# Side-chain edits to a minibinder against a Campylobacterales plasmid stabilization protein

A surface that mixes aromatic and aliphatic side chains with charged groups poses a chemical problem: a binder must cover the nonpolar parts without stripping water from charges it cannot pair. The target, a plasmid stabilization protein from Campylobacterales (possibly one domain of it), presented such a site.

Target sequence: MNIIFEPLFKQQLLNILDYIAKDKKSASIKFKNELQFKISQLKTHPNIYRKSLYFDDENIRDLIYDGYTIIYEIQINSVHILDIFKWQYK

Starting minibinder, 66 residues: SRRAKLARLEVLSGRSDSLEAQIKRLQAQHARSSGETADRLEDQIHNLKKQLFAARREARKIRAQL

The two are predicted to dock like this:
């Protein structure tokens, strides 16, 4: 099963990594590496996370990491990583 | 048609920009709020995010057809 990163997700992730790096570069590197590891697990366990709060579709799910939400979609032979954003309120 | 798909992408881009701006304004208001007002703003922000992500998903599907 292939992981496909949407262009918008890539841009959003770069912006987040730059934001974290302004505080501490090593924290940004750690965030990137840990997030990549969690996303890679979707190759074998695509259903590990709950249905997305933003769609009425069982194949769209939310991965939560370090206060960030990653929206992804499960397709027949691929997992598409769509969006990443930070939860900023309850 | 390719022309119709490109026109739809332009509409979706404008809608996404408008939704992003609305979410930013409500998030700023939420930061200054509490109680029932904060709860109402949370629901509004959530509904706008649903619309934004749906517009983005539709745009992605259209681009895949081009």

Each design was compared with its parent, the best design up to that point. All structures and outcomes were computed, and none was checked by experiment.

## R56M

R56M, in binder helix 2, scored far below the parent. Arginine had contacted target L8 and formed a salt bridge with D83, whereas neutral methionine lay against target E6. The binder shifted and its K49 paired with D83 instead, suggesting that this carboxylate favored a cationic partner.

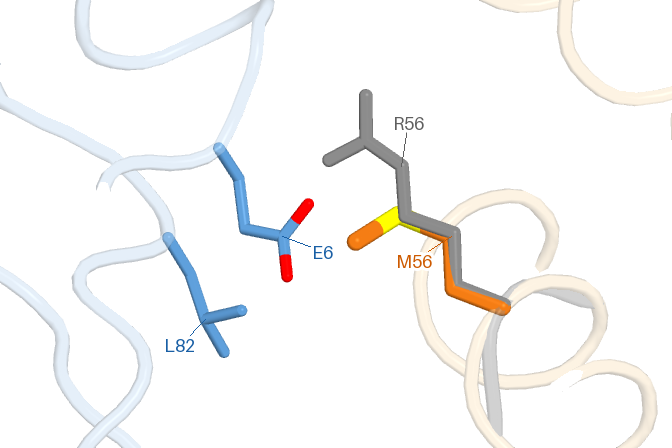
R56M with the old binder laid onto the new pose, showing the old side chain in gray, the new in orange, and target E6 and L82 in blue. The close-ups each come from a single predicted structure, whose polar contacts are dashed; the discussion ignores those that don't recur across predictions.

## I45M and K50L

Together, I45M and K50L in helix 2 were predicted to impair binding severely. Binder K50 had rested on target Y54, while I45 had no consistent partner. The design could not be placed reliably, and neither edit could be singled out.

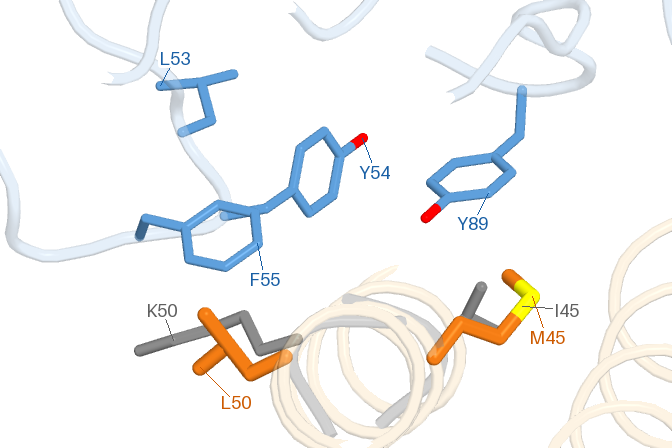
I45M and K50L laid onto the parent's pose, near target L53, Y54, F55 and Y89.

## H46L

The helix 2 edit H46L left the score essentially unchanged and was not kept. Leucine preserved packing with target L53 and Y54 but lost histidine's hydrogen bond to the L53 backbone. Packing may therefore have mattered more than that bond.

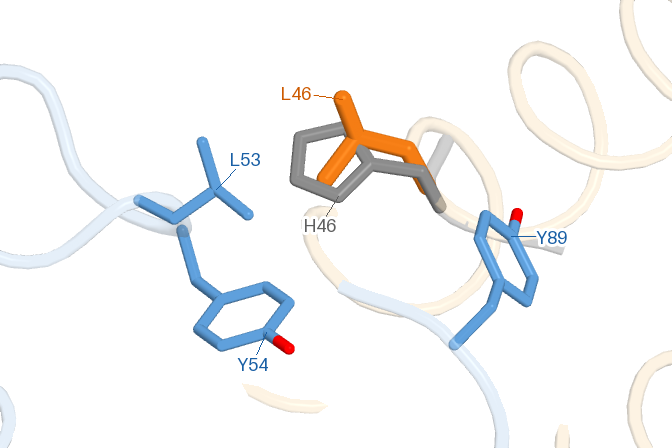
H46L beside target L53, Y54 and Y89.

## R57K

R57K, in helix 2, was far inferior by the score. Arginine had contacted target F55 and I60 and bridged both D57 and E73. Lysine retained only the E73 salt bridge, and the binder moved. Charge alone apparently could not replace the broad, flat guanidinium group.

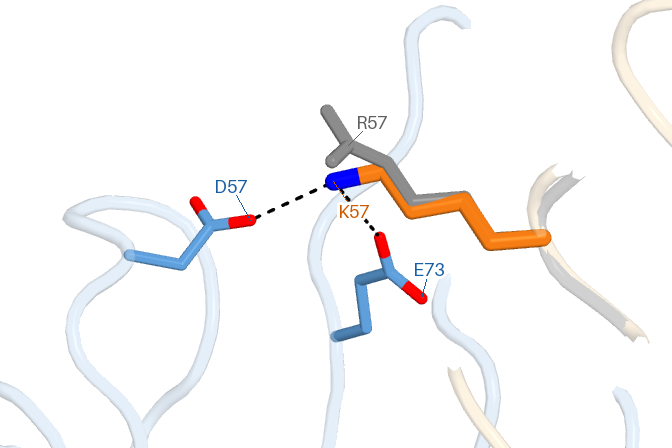
R57K near target D57 and E73, with the old binder laid onto the new pose.

## R56P

R56P was expected to hurt binding greatly. It removed the arginine that had engaged target L8 and D83, and no dependable binding arrangement emerged. Like methionine, proline cannot form a salt bridge; lacking a backbone amide hydrogen, it may also have disrupted helix 2.

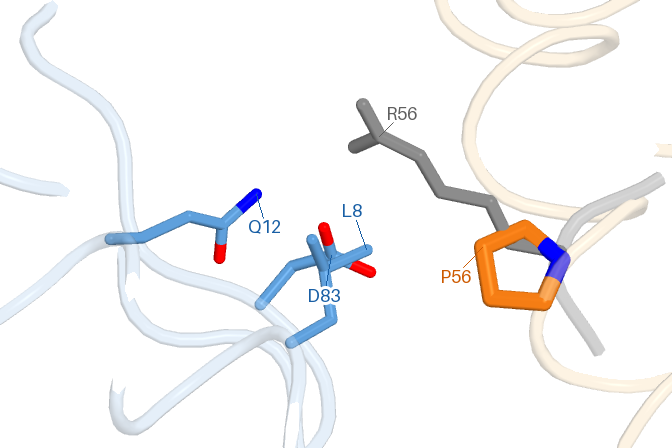
R56P laid onto the parent's pose, near target L8, Q12 and D83.

## F53M

With F53M in helix 2, the score fell far below the parent's. The phenyl ring had sat among target Y54, F55, I71, D83 and F85, and without it the binder's placement was uncertain. A flexible, unbranched chain may have fitted this largely hydrophobic pocket poorly.

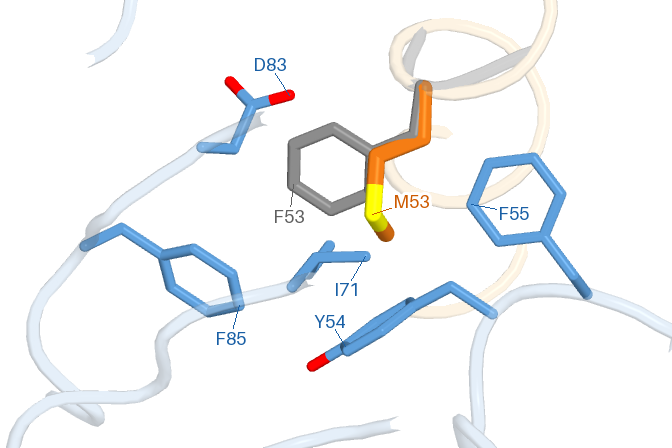
F53M laid onto the parent's pose, among target Y54, F55, I71, D83 and F85.

## H30Y

H30Y, in helix 1, was predicted to improve binding and was carried forward. Histidine had touched target Y89, whereas tyrosine lay against Q88 and K90, possibly offering that loop a broader surface. Elsewhere, binder R60 gained a salt bridge with target D83.

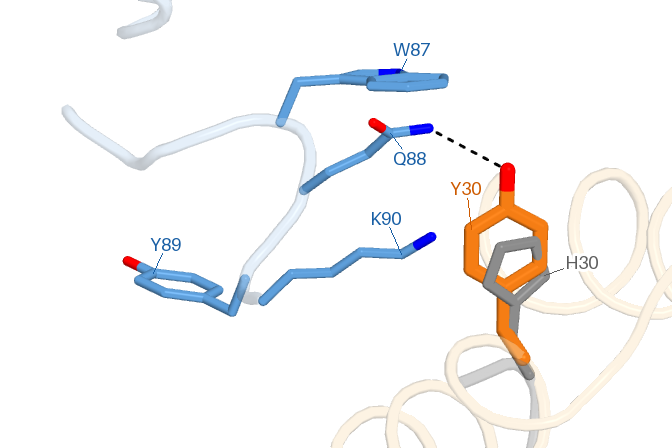
H30Y beside target W87, Q88, Y89 and K90.

## K49Y

K49Y, in helix 2, scored above the parent and was retained alongside H30Y. Tyrosine kept lysine's contacts with target Y54 and F85 and added W87, plausibly because a ring suited this aromatic cluster. Binder Q27 and Y30 also came against W87, and binder E42 reached target Y89.

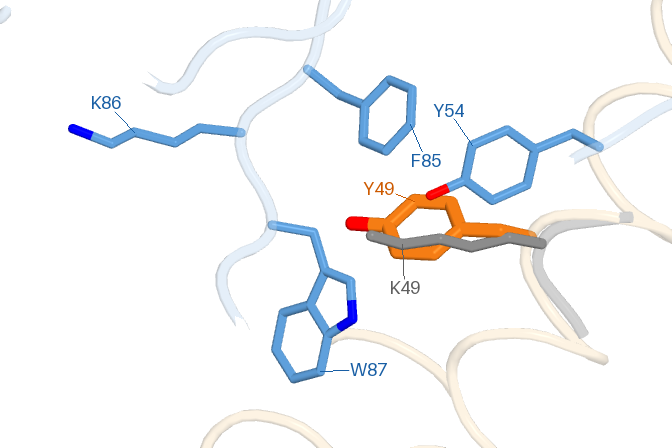
K49Y beside target Y54, F85, K86 and W87.

## E42A

E42A, in helix 2, scored about level with the parent and was set aside. Glutamate had contacted target Y89, and alanine touched both Y89 and W87. Binder D43 and H46 gained contacts with Y89, while binder Y30 lost its packing there and its hydrogen bonds to target K90. These changes may have offset each other.

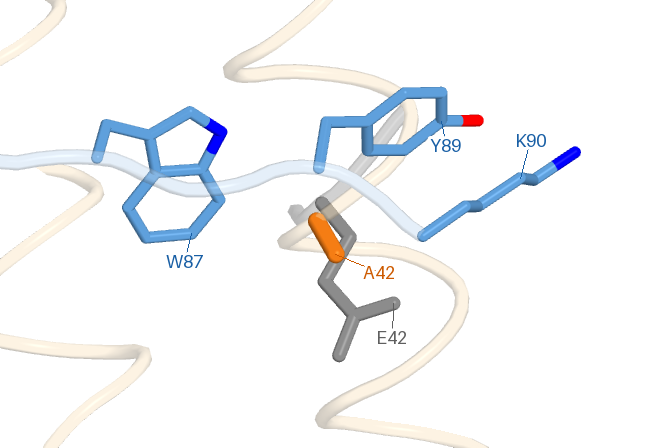
E42A beside target W87, Y89 and K90.

## Y30E

Y30E was expected neither to help nor to hurt appreciably, so tyrosine stayed. Its ring had lain against target W87, Y89 and K90, and the residue had hydrogen-bonded to K90; glutamate only grazed W87. New contacts from binder E42 to W87, and from binder D43 and H46 to Y89, may have compensated.

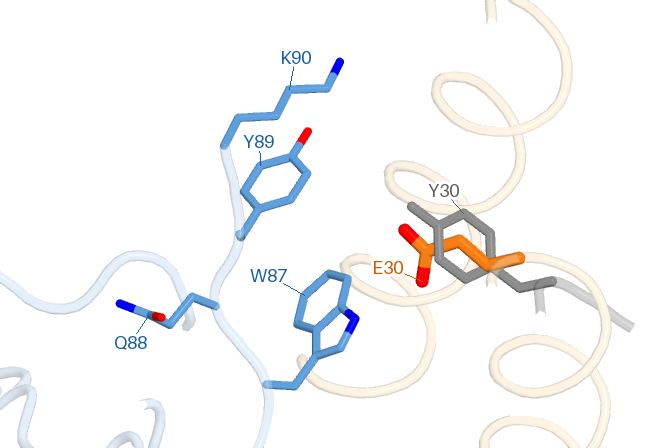
Y30E beside target W87, Q88, Y89 and K90.

## I45Y and H46A

Combining I45Y and H46A was predicted to weaken binding sharply. In the parent, I45 touched target W87, and H46 engaged target L53 and Y54. The edited binder had no trustworthy placement. Crowding at position 45 and lost packing at 46 were both plausible causes but could not be separated.

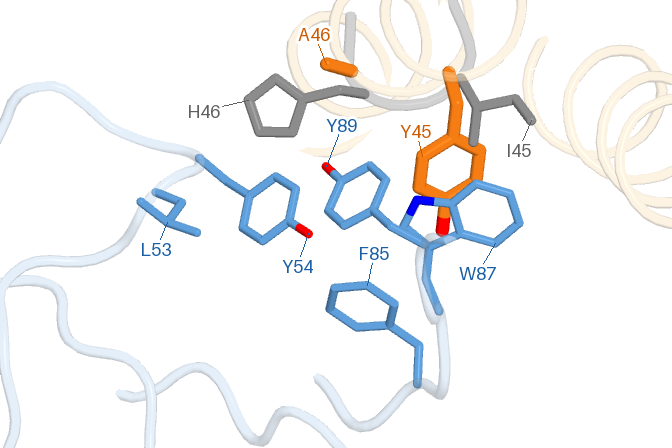
I45Y and H46A laid onto the parent's pose, near target L53, Y54, F85, W87 and Y89.

## E42D and Y49F

The design carrying E42D and Y49F was inferior by the score. Phenylalanine kept tyrosine's contacts with target Y54, F85 and W87, while the shorter aspartate touched W87 instead of Y89. Binder Q27 lost its contact with W87, and binder Y30 lost Y89 and a hydrogen bond to the target K90 backbone. Either edit could have loosened helix 1 in this way.

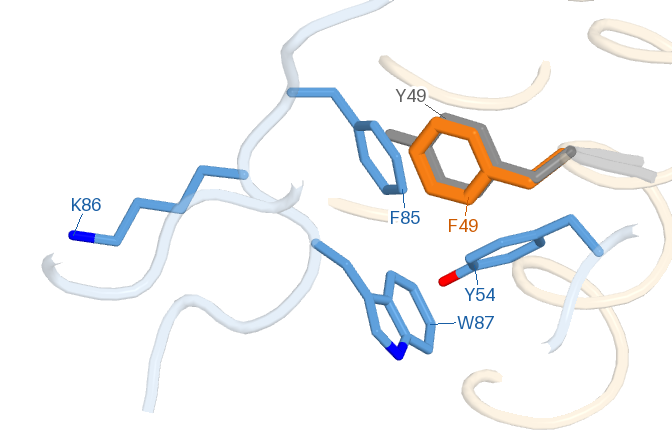
Y49F beside target Y54, F85, K86 and W87.

## E42F and R60H

E42F with R60H, both in helix 2, scored far below the parent. Phenylalanine extended contact from target Y89 to W87 and K90, while binder Y30 lost interactions with that loop. Arginine had rested on target E6 and L82, but histidine scarcely reached E6. Competition for the loop, loss of the long cation, or both may have been responsible.

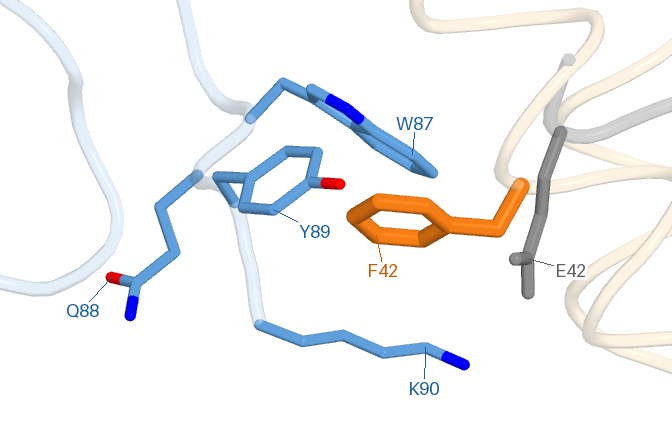
E42F beside target W87, Q88, Y89 and K90.

## F53I and A54S

F53I and A54S were together predicted to impair binding. Isoleucine still contacted target Y54, F55, I71 and F85 but no longer D83, and binder residue 54 only brushed F55 before and after. A β-branched side chain may have filled the pocket less well, although serine's lower helix propensity could also have contributed.

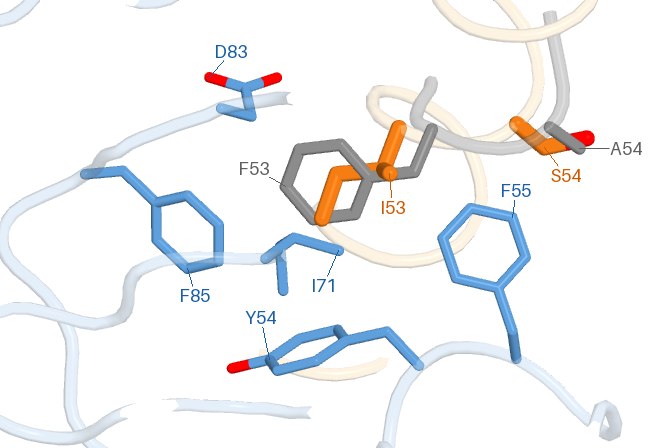
F53I and A54S near target Y54, F55, I71, D83 and F85.

## I45Q and F53V

Pairing I45Q with F53V gave a far inferior score. No reliable complex was obtained, leaving the new contacts unknown. Valine may have been too small for the phenylalanine pocket, and polar glutamine may have suited target W87 less than isoleucine had.

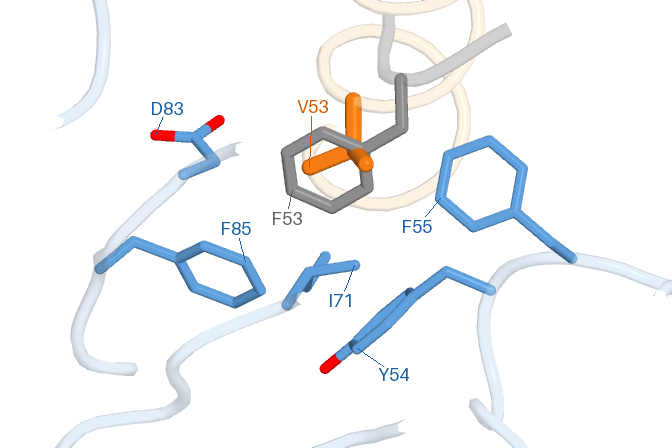
F53V laid onto the parent's pose, among target Y54, F55, I71, D83 and F85.

## Q27K and F53L

The design with Q27K and F53L was superior by the score, and both edits were kept. In helix 1, lysine maintained contact with target W87 and added a hydrogen bond to the K86 backbone. Leucine preserved all of phenylalanine's partners, including target D83, which isoleucine had missed. Either edit could account for the gain. Contact with target Y89 also passed from binder Y30 to D43 and H46, but this had occurred in designs that scored no better.

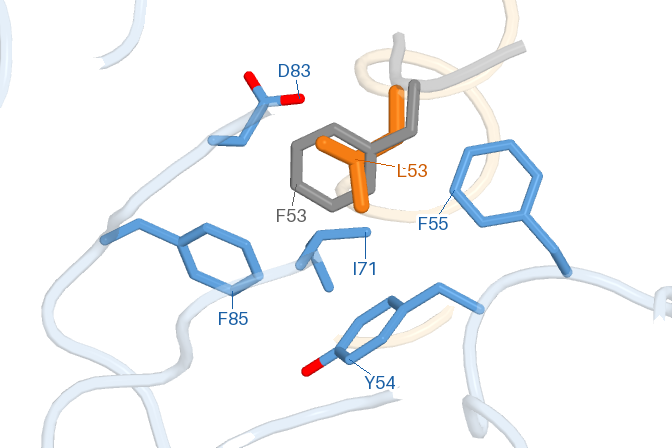
F53L among target Y54, F55, I71, D83 and F85.

## Q27K, H30Y, K49Y and F53L combined

The best design carried these four edits, scored far above the start, and had a confidently predicted interface.

Final sequence: SRRAKLARLEVLSGRSDSLEAQIKRLKAQYARSSGETADRLEDQIHNLYKQLLAARREARKIRAQL

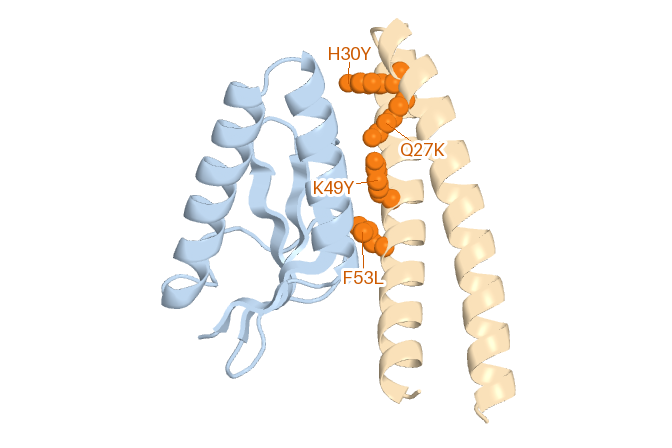
The final complex, with the target pale blue, the binder pale orange, and side chains that differ from the start as orange spheres.

The predictions favored a hydrophobic center on binder helix 2: leucine or phenylalanine at 53 for the pocket lined by target Y54, F55, I71 and F85, and tyrosine at 49 reaching target W87. Beside it, they favored arginines at binder 56 and 57, facing target D83 and D57, and probably at 60. Binder position 46 accepted histidine or leucine against target L53 and Y54. Near the target's C-terminal loop, the best design used binder K27 and Y30, although glutamate at 30 and alanine at 42 were each tolerated once Y49 was present.

The predictions disfavored methionine or proline at binder 56, lysine at 57 and methionine at 53. With less certainty, because the edits came in pairs, they also argued against β-branched residues at 53, alanine at 46, histidine at 60, and replacing binder I45 or K50.